User: The target is a DNA-binding transcriptional regulator of the ArsR family from Thalassobaculum, and the binder is an antibody Fv, numbered sequentially along each chain.
Target: MIENEIFRALADPTRRALFEKLAAGRMNASALRQGMSISQPAISQHLSVLRQARLVREERQGRVVNYEIDPDGLALIAGWLERYRAYWPARVNALSDLLKDMEP
Starting VH and VL: VH: EVQLQQSGPGLVKPSQTLSLTCAISGDSINRFYINWNWIRQSPSRGLEWLGRTFYLLQQRNDYAVSVKSRITINPDTSKNQFSLQLNSVTPEDTAVYYCARTILYSSGGYYGNAFDVWGQGTMVTVSS VL: QAVVTQPASVSGSPGQSITISCTGTSSDVGRYDFESWYQQHPGKAPKLIIYEDSKRASGISYRFSGSKSGNTASLTISGLQAEDEANYYCSSTGSYRSFGGGTKVTVL

Here is the predicted structure of the unmutated complex.
């Protein structure tokens, strides 16, 4: 169920671009809009869709609203992918297992 | 049955570090979708979420803004436990501290997006 | 960082129904968050009763029901009994987990 909302949210190229900008660091809506041909109402609607999918979260500091990646959405995607681990190429599975063993 | 067992001292002097441990039985600290939380409760502040540790490719933490500069939550996968350290404590940090589990989704045996399992609580008094 | 508010107290007579509200300060409760409810008797840890707005945890009496309308979540206790006298907390998901201030339920 929640995976469907996540995939629908990321199907849009504008929302993927916004998500990727936030991966570089938290920022407000004006900063996110820089370099994009998108109106302020449109970016607000895209951010709402990303929030509803648990991909983006807000942090309020007084009157300033900053956006950042929400790790909950990514955890749901990662867990979804792990359910289909048997279909991964053997080389990818071996690297993934090695990286888990290297974590503290 | 999942159980969370807390341990740690109940009295801490001002400016020192509060340190508590939560041991997990019946579940694993590094499972996907599962978050391990610290929450505290005082008469003046009620229930207050402090932070979580969780696994997303590696161990990660989120902390409440109110304590972010003073808090550390450390997982220990070999002991299947996680700790709370709160630096530079004051009498305002006096509270009952709880550890609790959150799961991101509901499935058989899990109650998603809620604190479904709680530790017994540890009363911590900050006093000279 | 409380983003939800609850009444400080609610009372009712045995057999009656009572409702406890949990209202967000923004639209997050109605749009983005899941609400959960906890019962806490004195000296005990909180106990999950309702999760994901309206689902009962295992072993919780059908007298407890949760609902959400607009930006307000509600816990209803029907057929009020003496053992229901406790504090009740709502919790809202979001950027950082938040709790309501709690509601003391008194059975008259």
All structures and outcomes discussed here come from computation, not from measurement. The first mutant carries two VL substitutions, Y32T in CDR-L1 and Y96W in CDR-L3. How does it fare against the start?

Expert: It comes out ahead in the prediction, so both substitutions carry forward. Y32 lies against the target's S48, R51 and Q52 and hydrogen-bonds to S48; T32 sits by I2, E5 and Q52 instead, with a hydrogen bond to the backbone of Q52. Y96 makes only marginal contact, whereas W96 covers E59 and hydrogen-bonds to the backbone of E58. The larger ring probably helps, though the two changes aren't separated.

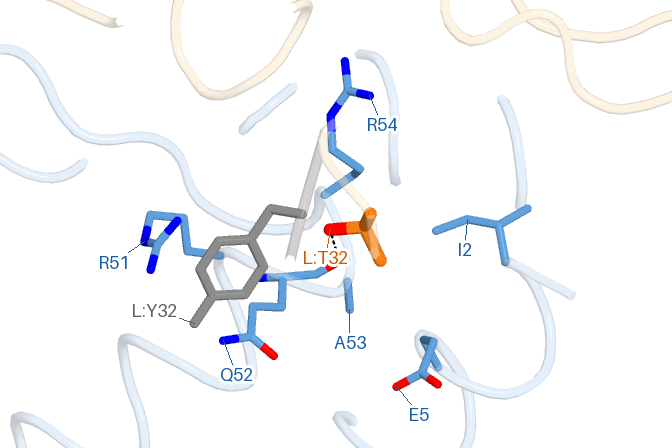
VL Y32T near target residues E5, R51 and Q52, with the old side chain gray, the new one orange and the target blue; the old binder is laid onto the new pose. Here and below, any dashes link polar atoms that lie close in one sampled model; the text goes by what most predictions agree on, which may be fewer bonds.

User: Next, CDR-H3 takes T102S and I103A, and CDR-L3 takes R97T. What happens?

Expert: This mutant comes out behind in the prediction, and the incumbent stays. Neither VH residue has a steady contact before or after, and R97 only grazes the target's D72, a touch T97 loses. The binder also resettles: VH Y110 gives up I2 and R54. The contacts don't show which substitution is responsible.

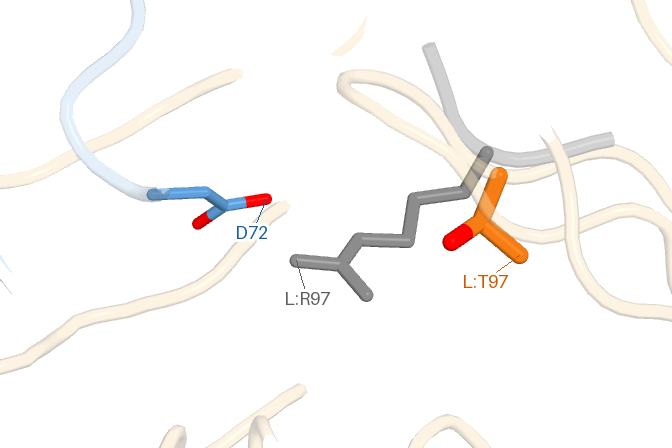
VL R97T beside target residue D72.

User: What about three VH substitutions, R31V in CDR-H1, Q58E in CDR-H2 and Y110S in CDR-H3?

Expert: Behind again in the prediction. R31 and Q58 have no steady partner in the incumbent, but Y110 rests against I2 and L76 and hydrogen-bonds to R54. S110 reaches none of them, probably because it is so much smaller. The whole arrangement moves too, so the other two changes aren't cleared.

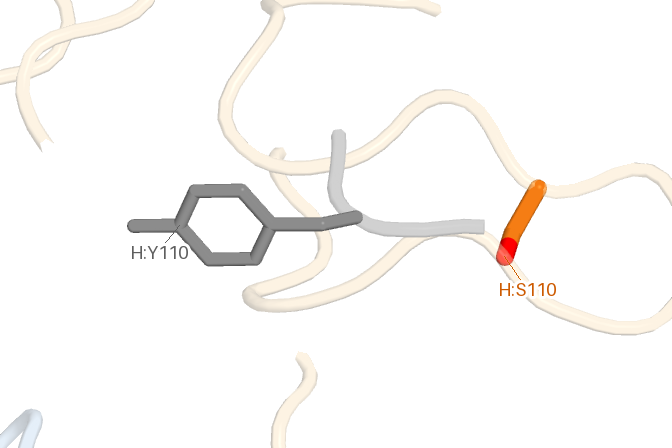
VH Y110S, with the old binder laid onto the new pose; no target residue is close enough to be drawn.

User: Now R31V returns, joined by VH Y55M in CDR-H2 and VL T32Q in CDR-L1. Does that do better?

Expert: No, it falls far behind in the prediction. T32's contacts with I2, E5 and Q52 all vanish with Q32, and VH Y33 lets go of L76 and G79 as the binder shifts. Glutamine is bulkier than threonine and may not fit the same spot, but neither R31V nor Y55M can be ruled out.

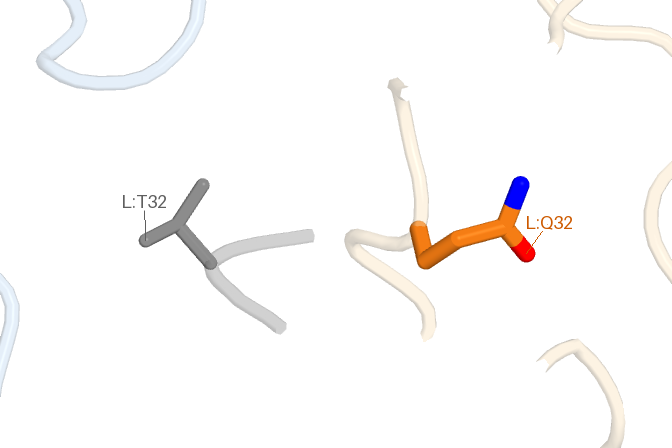
VL T32Q, with the old binder laid onto the new pose; no target residue is close enough to be drawn.

User: Suppose only VH changes, with R31T in CDR-H1 and I103A in CDR-H3?

Expert: That mutant comes out behind in the prediction. Neither position touches the target steadily, before or after. Even so, the binder shifts, and VH F32, Y33 and Y110 lose contacts with A75, L76 and I2 respectively. The contacts record that change without explaining it.

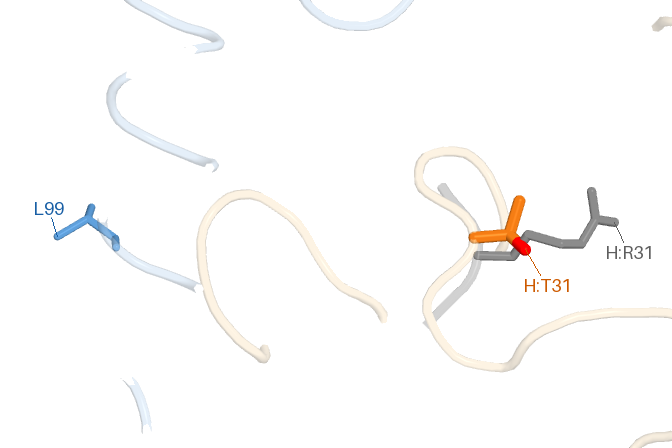
VH R31T, with target residue L99 drawn.

User: And R31I in VH with S95G in CDR-L3?

Expert: Also behind in the prediction. S95 sits lightly by the target's R57 and E58, and G95 actually gains a hydrogen bond from its backbone to R57. Elsewhere, VL T32 loses its hydrogen bond to Q52 and VH F32 leaves A75. The local gain doesn't account for the result, and R31I again has no contact of its own.

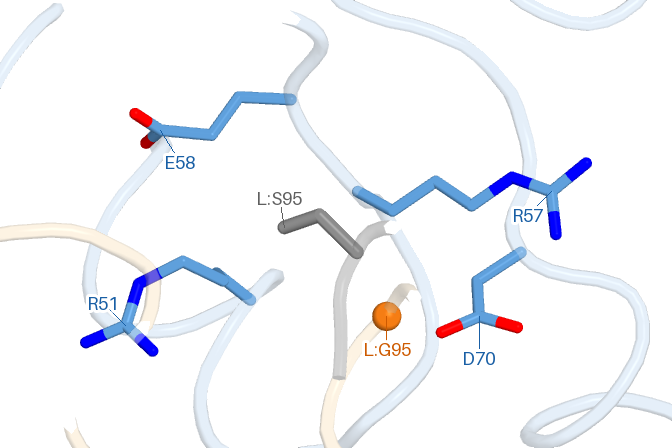
VL S95G near target residues R57, E58 and D70.

User: T102S and R97T come back, this time with N113H in CDR-H3 in place of I103A. Does the company matter?

Expert: It seems to: this mutant comes out ahead in the prediction, and all three substitutions join the incumbent. N113 already hydrogen-bonds to D72; H113 keeps that bond and adds contact across the same residue, perhaps because its ring is larger. VH S106 also gains a hydrogen bond to E3, while Y105 and Y110 lose contacts. T102S and R97T are therefore tolerable here, though the benefit can't be pinned on N113H alone.

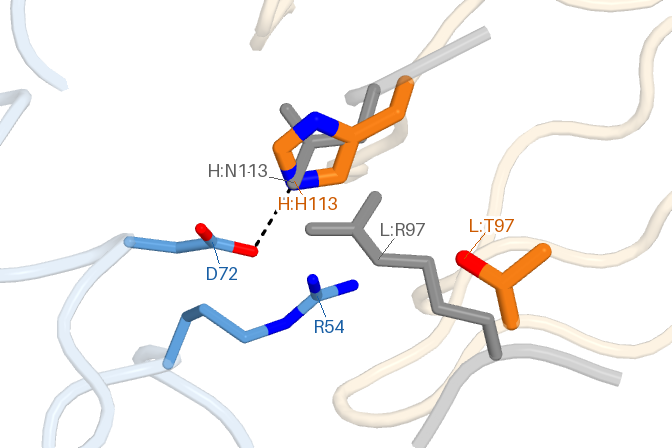
VH N113H and VL R97T near target residues R54 and D72.

User: From this new incumbent, try F54Y in CDR-H2, S107E in CDR-H3 and W96F in CDR-L3.

Expert: The mutant comes out behind in the prediction. Y54 still covers P71, and E107 keeps the backbone hydrogen bond to E3. F96 stays on R57 but loses E59 and the hydrogen bond to the backbone of E58. Phenylalanine's ring has no polar group to make that bond, which is a likely part of the loss.

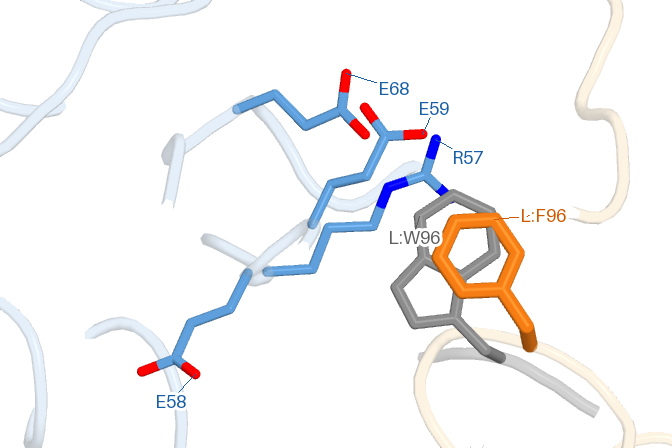
VL W96F near target residues R57, E58 and E59.

User: What if the VH loses a ring at Y33G in CDR-H1 and gains bulk at G112L in CDR-H3?

Expert: It comes out behind in the prediction. Y33 lies against A75, L76 and G79, and G33 has no side chain to replace it. L112 does find L76, and F32 and Y105 pick up A75 and G79, yet these gains don't compensate. Losing the aromatic surface is the likelier problem, though the pair is untested apart.

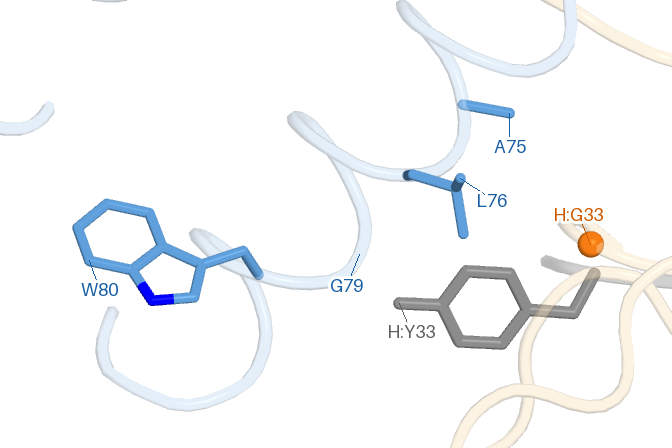
VH Y33G near target residues A75, L76 and G79.

User: How about F54W in CDR-H2, Y111F in CDR-H3 and T93K in CDR-L3?

Expert: Far behind in the prediction, without even a trustworthy model of the complex, so no new contacts can be read. In the incumbent, F54 covers P71, Y111 nestles among E3, A53, R54 and L76, and T93's backbone hydrogen-bonds to R54. Placing a lysine near that arginine may bring like charges together, but the three effects can't be separated.

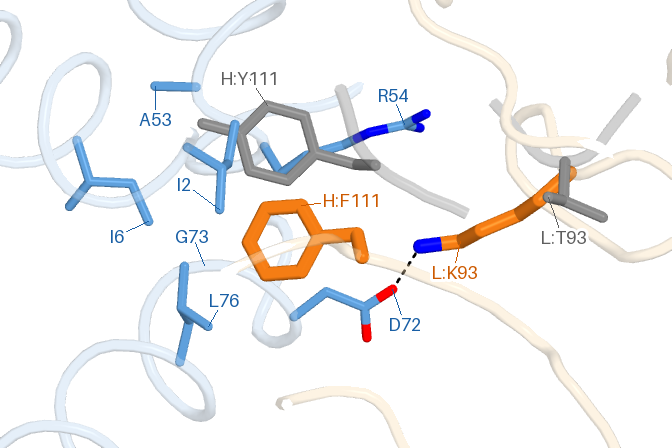
VH Y111F and VL T93K near target residues A53, R54 and L76.

User: Next come S106D and H113K in CDR-H3, with S95Q in CDR-L3.

Expert: This one comes out behind in the prediction. K113 forms a salt bridge with D72, and Q95 holds R57 while reaching R51 and the backbone of E58, though it gives up S95's hydrogen bond to D70. D106, however, loses S106's contacts with E3 and L76. Two acids facing each other there probably repel, so one good salt bridge isn't enough.

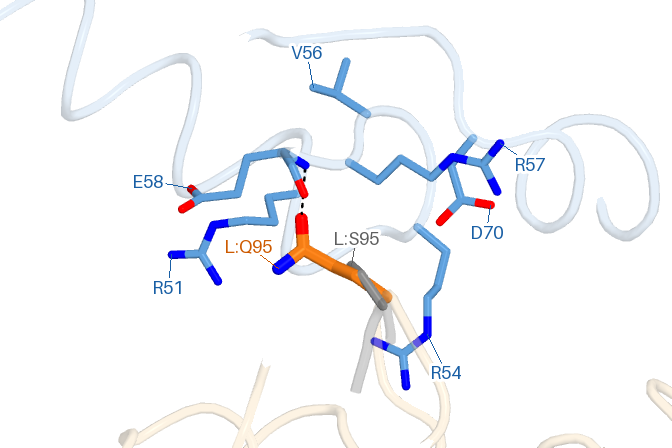
VL S95Q near target residues R51, R57, E58 and D70.

User: Then S107Y and G109R in CDR-H3, plus S95A in CDR-L3?

Expert: Behind in the prediction. The backbones of S107 and G109 both hydrogen-bond to E3, and both bonds disappear; G108's goes too. R109 only brushes E5 despite the opposite charge. A95 still lies on R57 but, lacking a hydroxyl, can't keep the side-chain bond to D70.

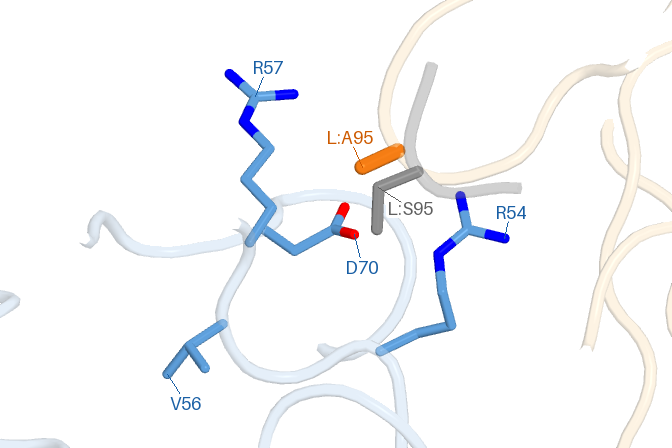
VL S95A near target residues R57 and D70.

User: What do S28P in CDR-H1 and I103A and L104F in CDR-H3 do together?

Expert: They come out ahead in the prediction, and all three carry forward. P28 and A103 have no steady contact. F104 keeps L104's partners, D72 and L76, with a larger ring that may fill the space better. Y33 swaps L76 and G79 for P71 and hydrogen bonds to D72 and its backbone. I103A, present in two losing mutants, is evidently acceptable in this setting.

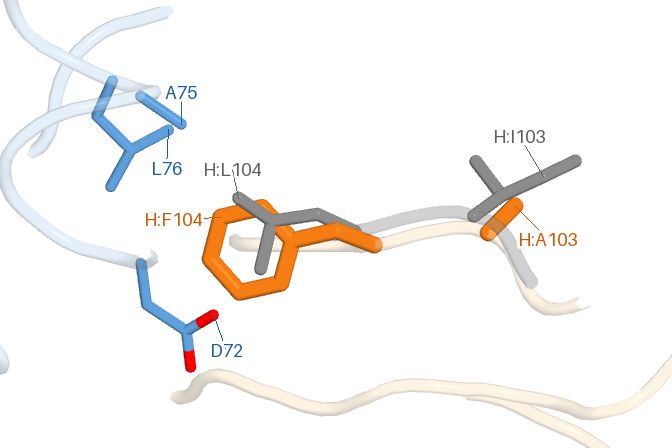
VH L104F and I103A near target residues D72, A75 and L76.

User: With Y33 now next to an acid, would Y33K suit it, alongside VH S107H and VL G94D?

Expert: No, the mutant falls far behind in the prediction. K33 merely grazes A75 and L76, losing P71 and both hydrogen bonds to D72; VH R52 takes up a salt bridge with D72 instead. Like glycine, lysine lacks the aromatic ring, a plausible common weakness. H107 keeps its backbone bond to E3, but D94 loses the one G94 makes to R54.

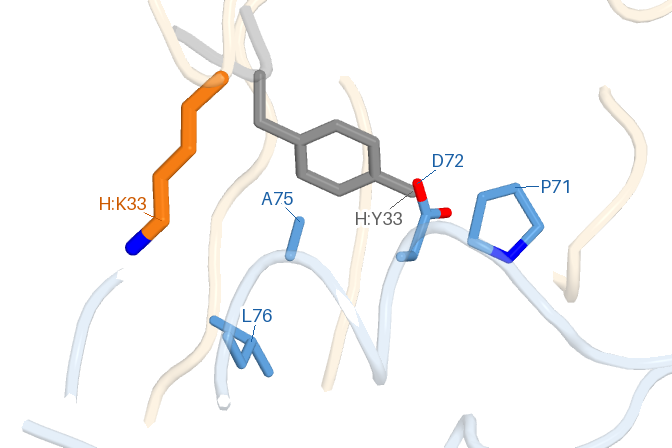
VH Y33K near target residues P71, D72 and A75.

User: Try filling two glycines, then: G108L in CDR-H3 and G94A in CDR-L3.

Expert: That also lands far behind in the prediction. G108's backbone bond to E3 and G94's to R54 are both lost, and Y33 slips away from P71. Even a small added side chain may crowd these spots, although the mutant doesn't say which glycine matters more.

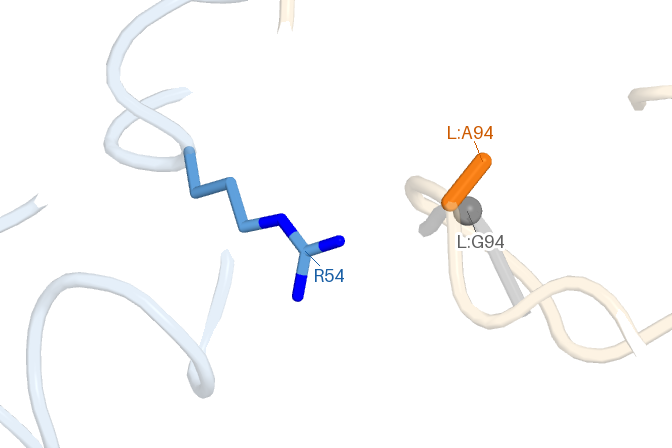
VL G94A beside target residue R54.

User: F104R would put a positive charge near D72. How does it do with VH G109H and VL W96Q?

Expert: Far behind in the prediction, again with no reliable model to inspect. The incumbent's F104 covers D72 and L76, G109's backbone bonds to E3, and W96 spans R57 and E59. Arginine and glutamine both replace aromatic rings with polar chains, which probably costs hydrophobic contact, but the blame remains shared.

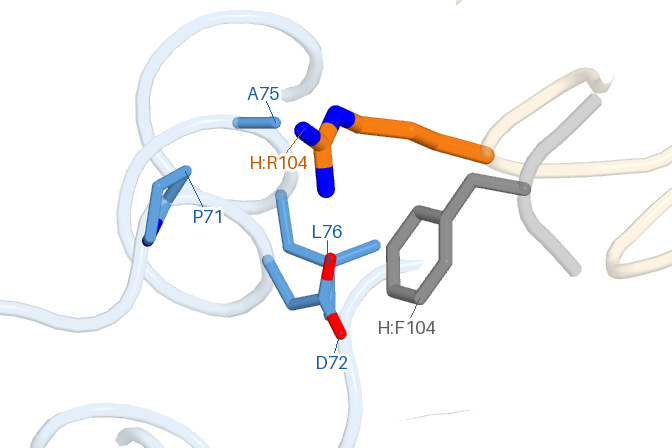
VH F104R near target residues P71, D72 and L76, with the variant laid onto the earlier design's pose.

User: And Y111V in CDR-H3 with R31I in CDR-L1 and G94R in CDR-L3?

Expert: Far behind in the prediction. V111 reaches none of Y111's partners, E3, A53, R54 and L76, probably because it is too small. R94 loses the backbone bond to R54, while VL I31 trades Q52 for E5. The binder shifts as well, so the three changes can't be ranked.

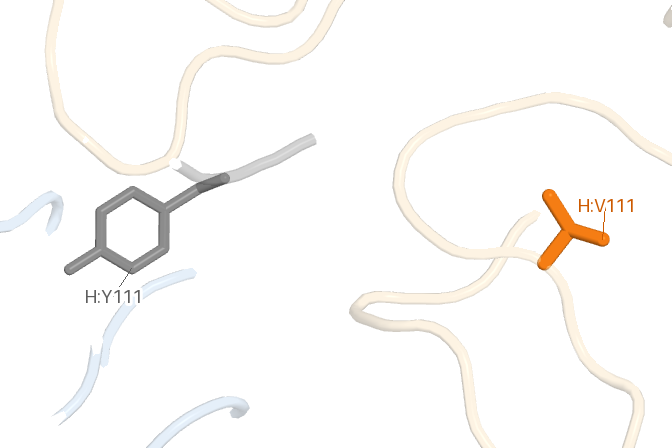
VH Y111V, with the old binder laid onto the new pose; no target residue is close enough to be drawn.

User: Which design stands as the best, then?

Expert: The incumbent from the S28P, I103A and L104F mutant, which comes out far ahead of the start in the prediction. It also carries T102S and N113H in VH, and Y32T, Y96W and R97T in VL.
Best VH and VL: VH: EVQLQQSGPGLVKPSQTLSLTCAISGDPINRFYINWNWIRQSPSRGLEWLGRTFYLLQQRNDYAVSVKSRITINPDTSKNQFSLQLNSVTPEDTAVYYCARSAFYSSGGYYGHAFDVWGQGTMVTVSS VL: QAVVTQPASVSGSPGQSITISCTGTSSDVGRTDFESWYQQHPGKAPKLIIYEDSKRASGISYRFSGSKSGNTASLTISGLQAEDEANYYCSSTGSWTSFGGGTKVTVL

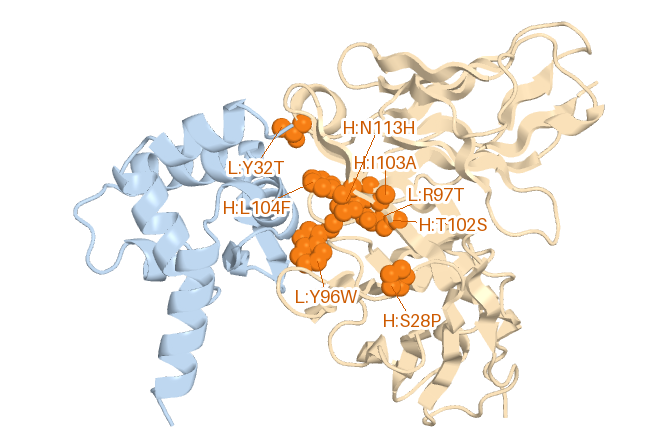
The whole final complex, with the target pale blue, the binder pale orange and the side chains that differ from the start as orange spheres.

User: What does this target want from a binder?

Expert: The predictions favor aromatic side chains where VH meets P71, D72, A75 and L76. Y33 should stay tyrosine, since glycine and lysine both fail there; F104 is preferred to leucine, and arginine fares badly. F54 and Y111 are also best left alone, though their replacements always came with others. H113 suits D72, and its lysine swap lost only in company.

On the VL side, W96 is favored over tyrosine, phenylalanine and glutamine, beside R57 and E59. T32 is favored over tyrosine and glutamine, and S95 over glycine, glutamine and alanine, again with doubt about shared blame.

Keep the backbone contacts. S107, G108 and G109 in VH hold E3, and VL G94 holds R54; every substitution tried at these four sits in a losing mutant. Avoid an acid at VH 106, near E3, and be wary of extra positive charge near R54. Acids do suit the target's arginines elsewhere: VH D62 pairs with R57, and VL D28 and D33 pair with R51 and R54.

Finally, leave VH R31 alone. Valine, threonine and isoleucine all appear only in losing mutants, for reasons the contacts don't reveal.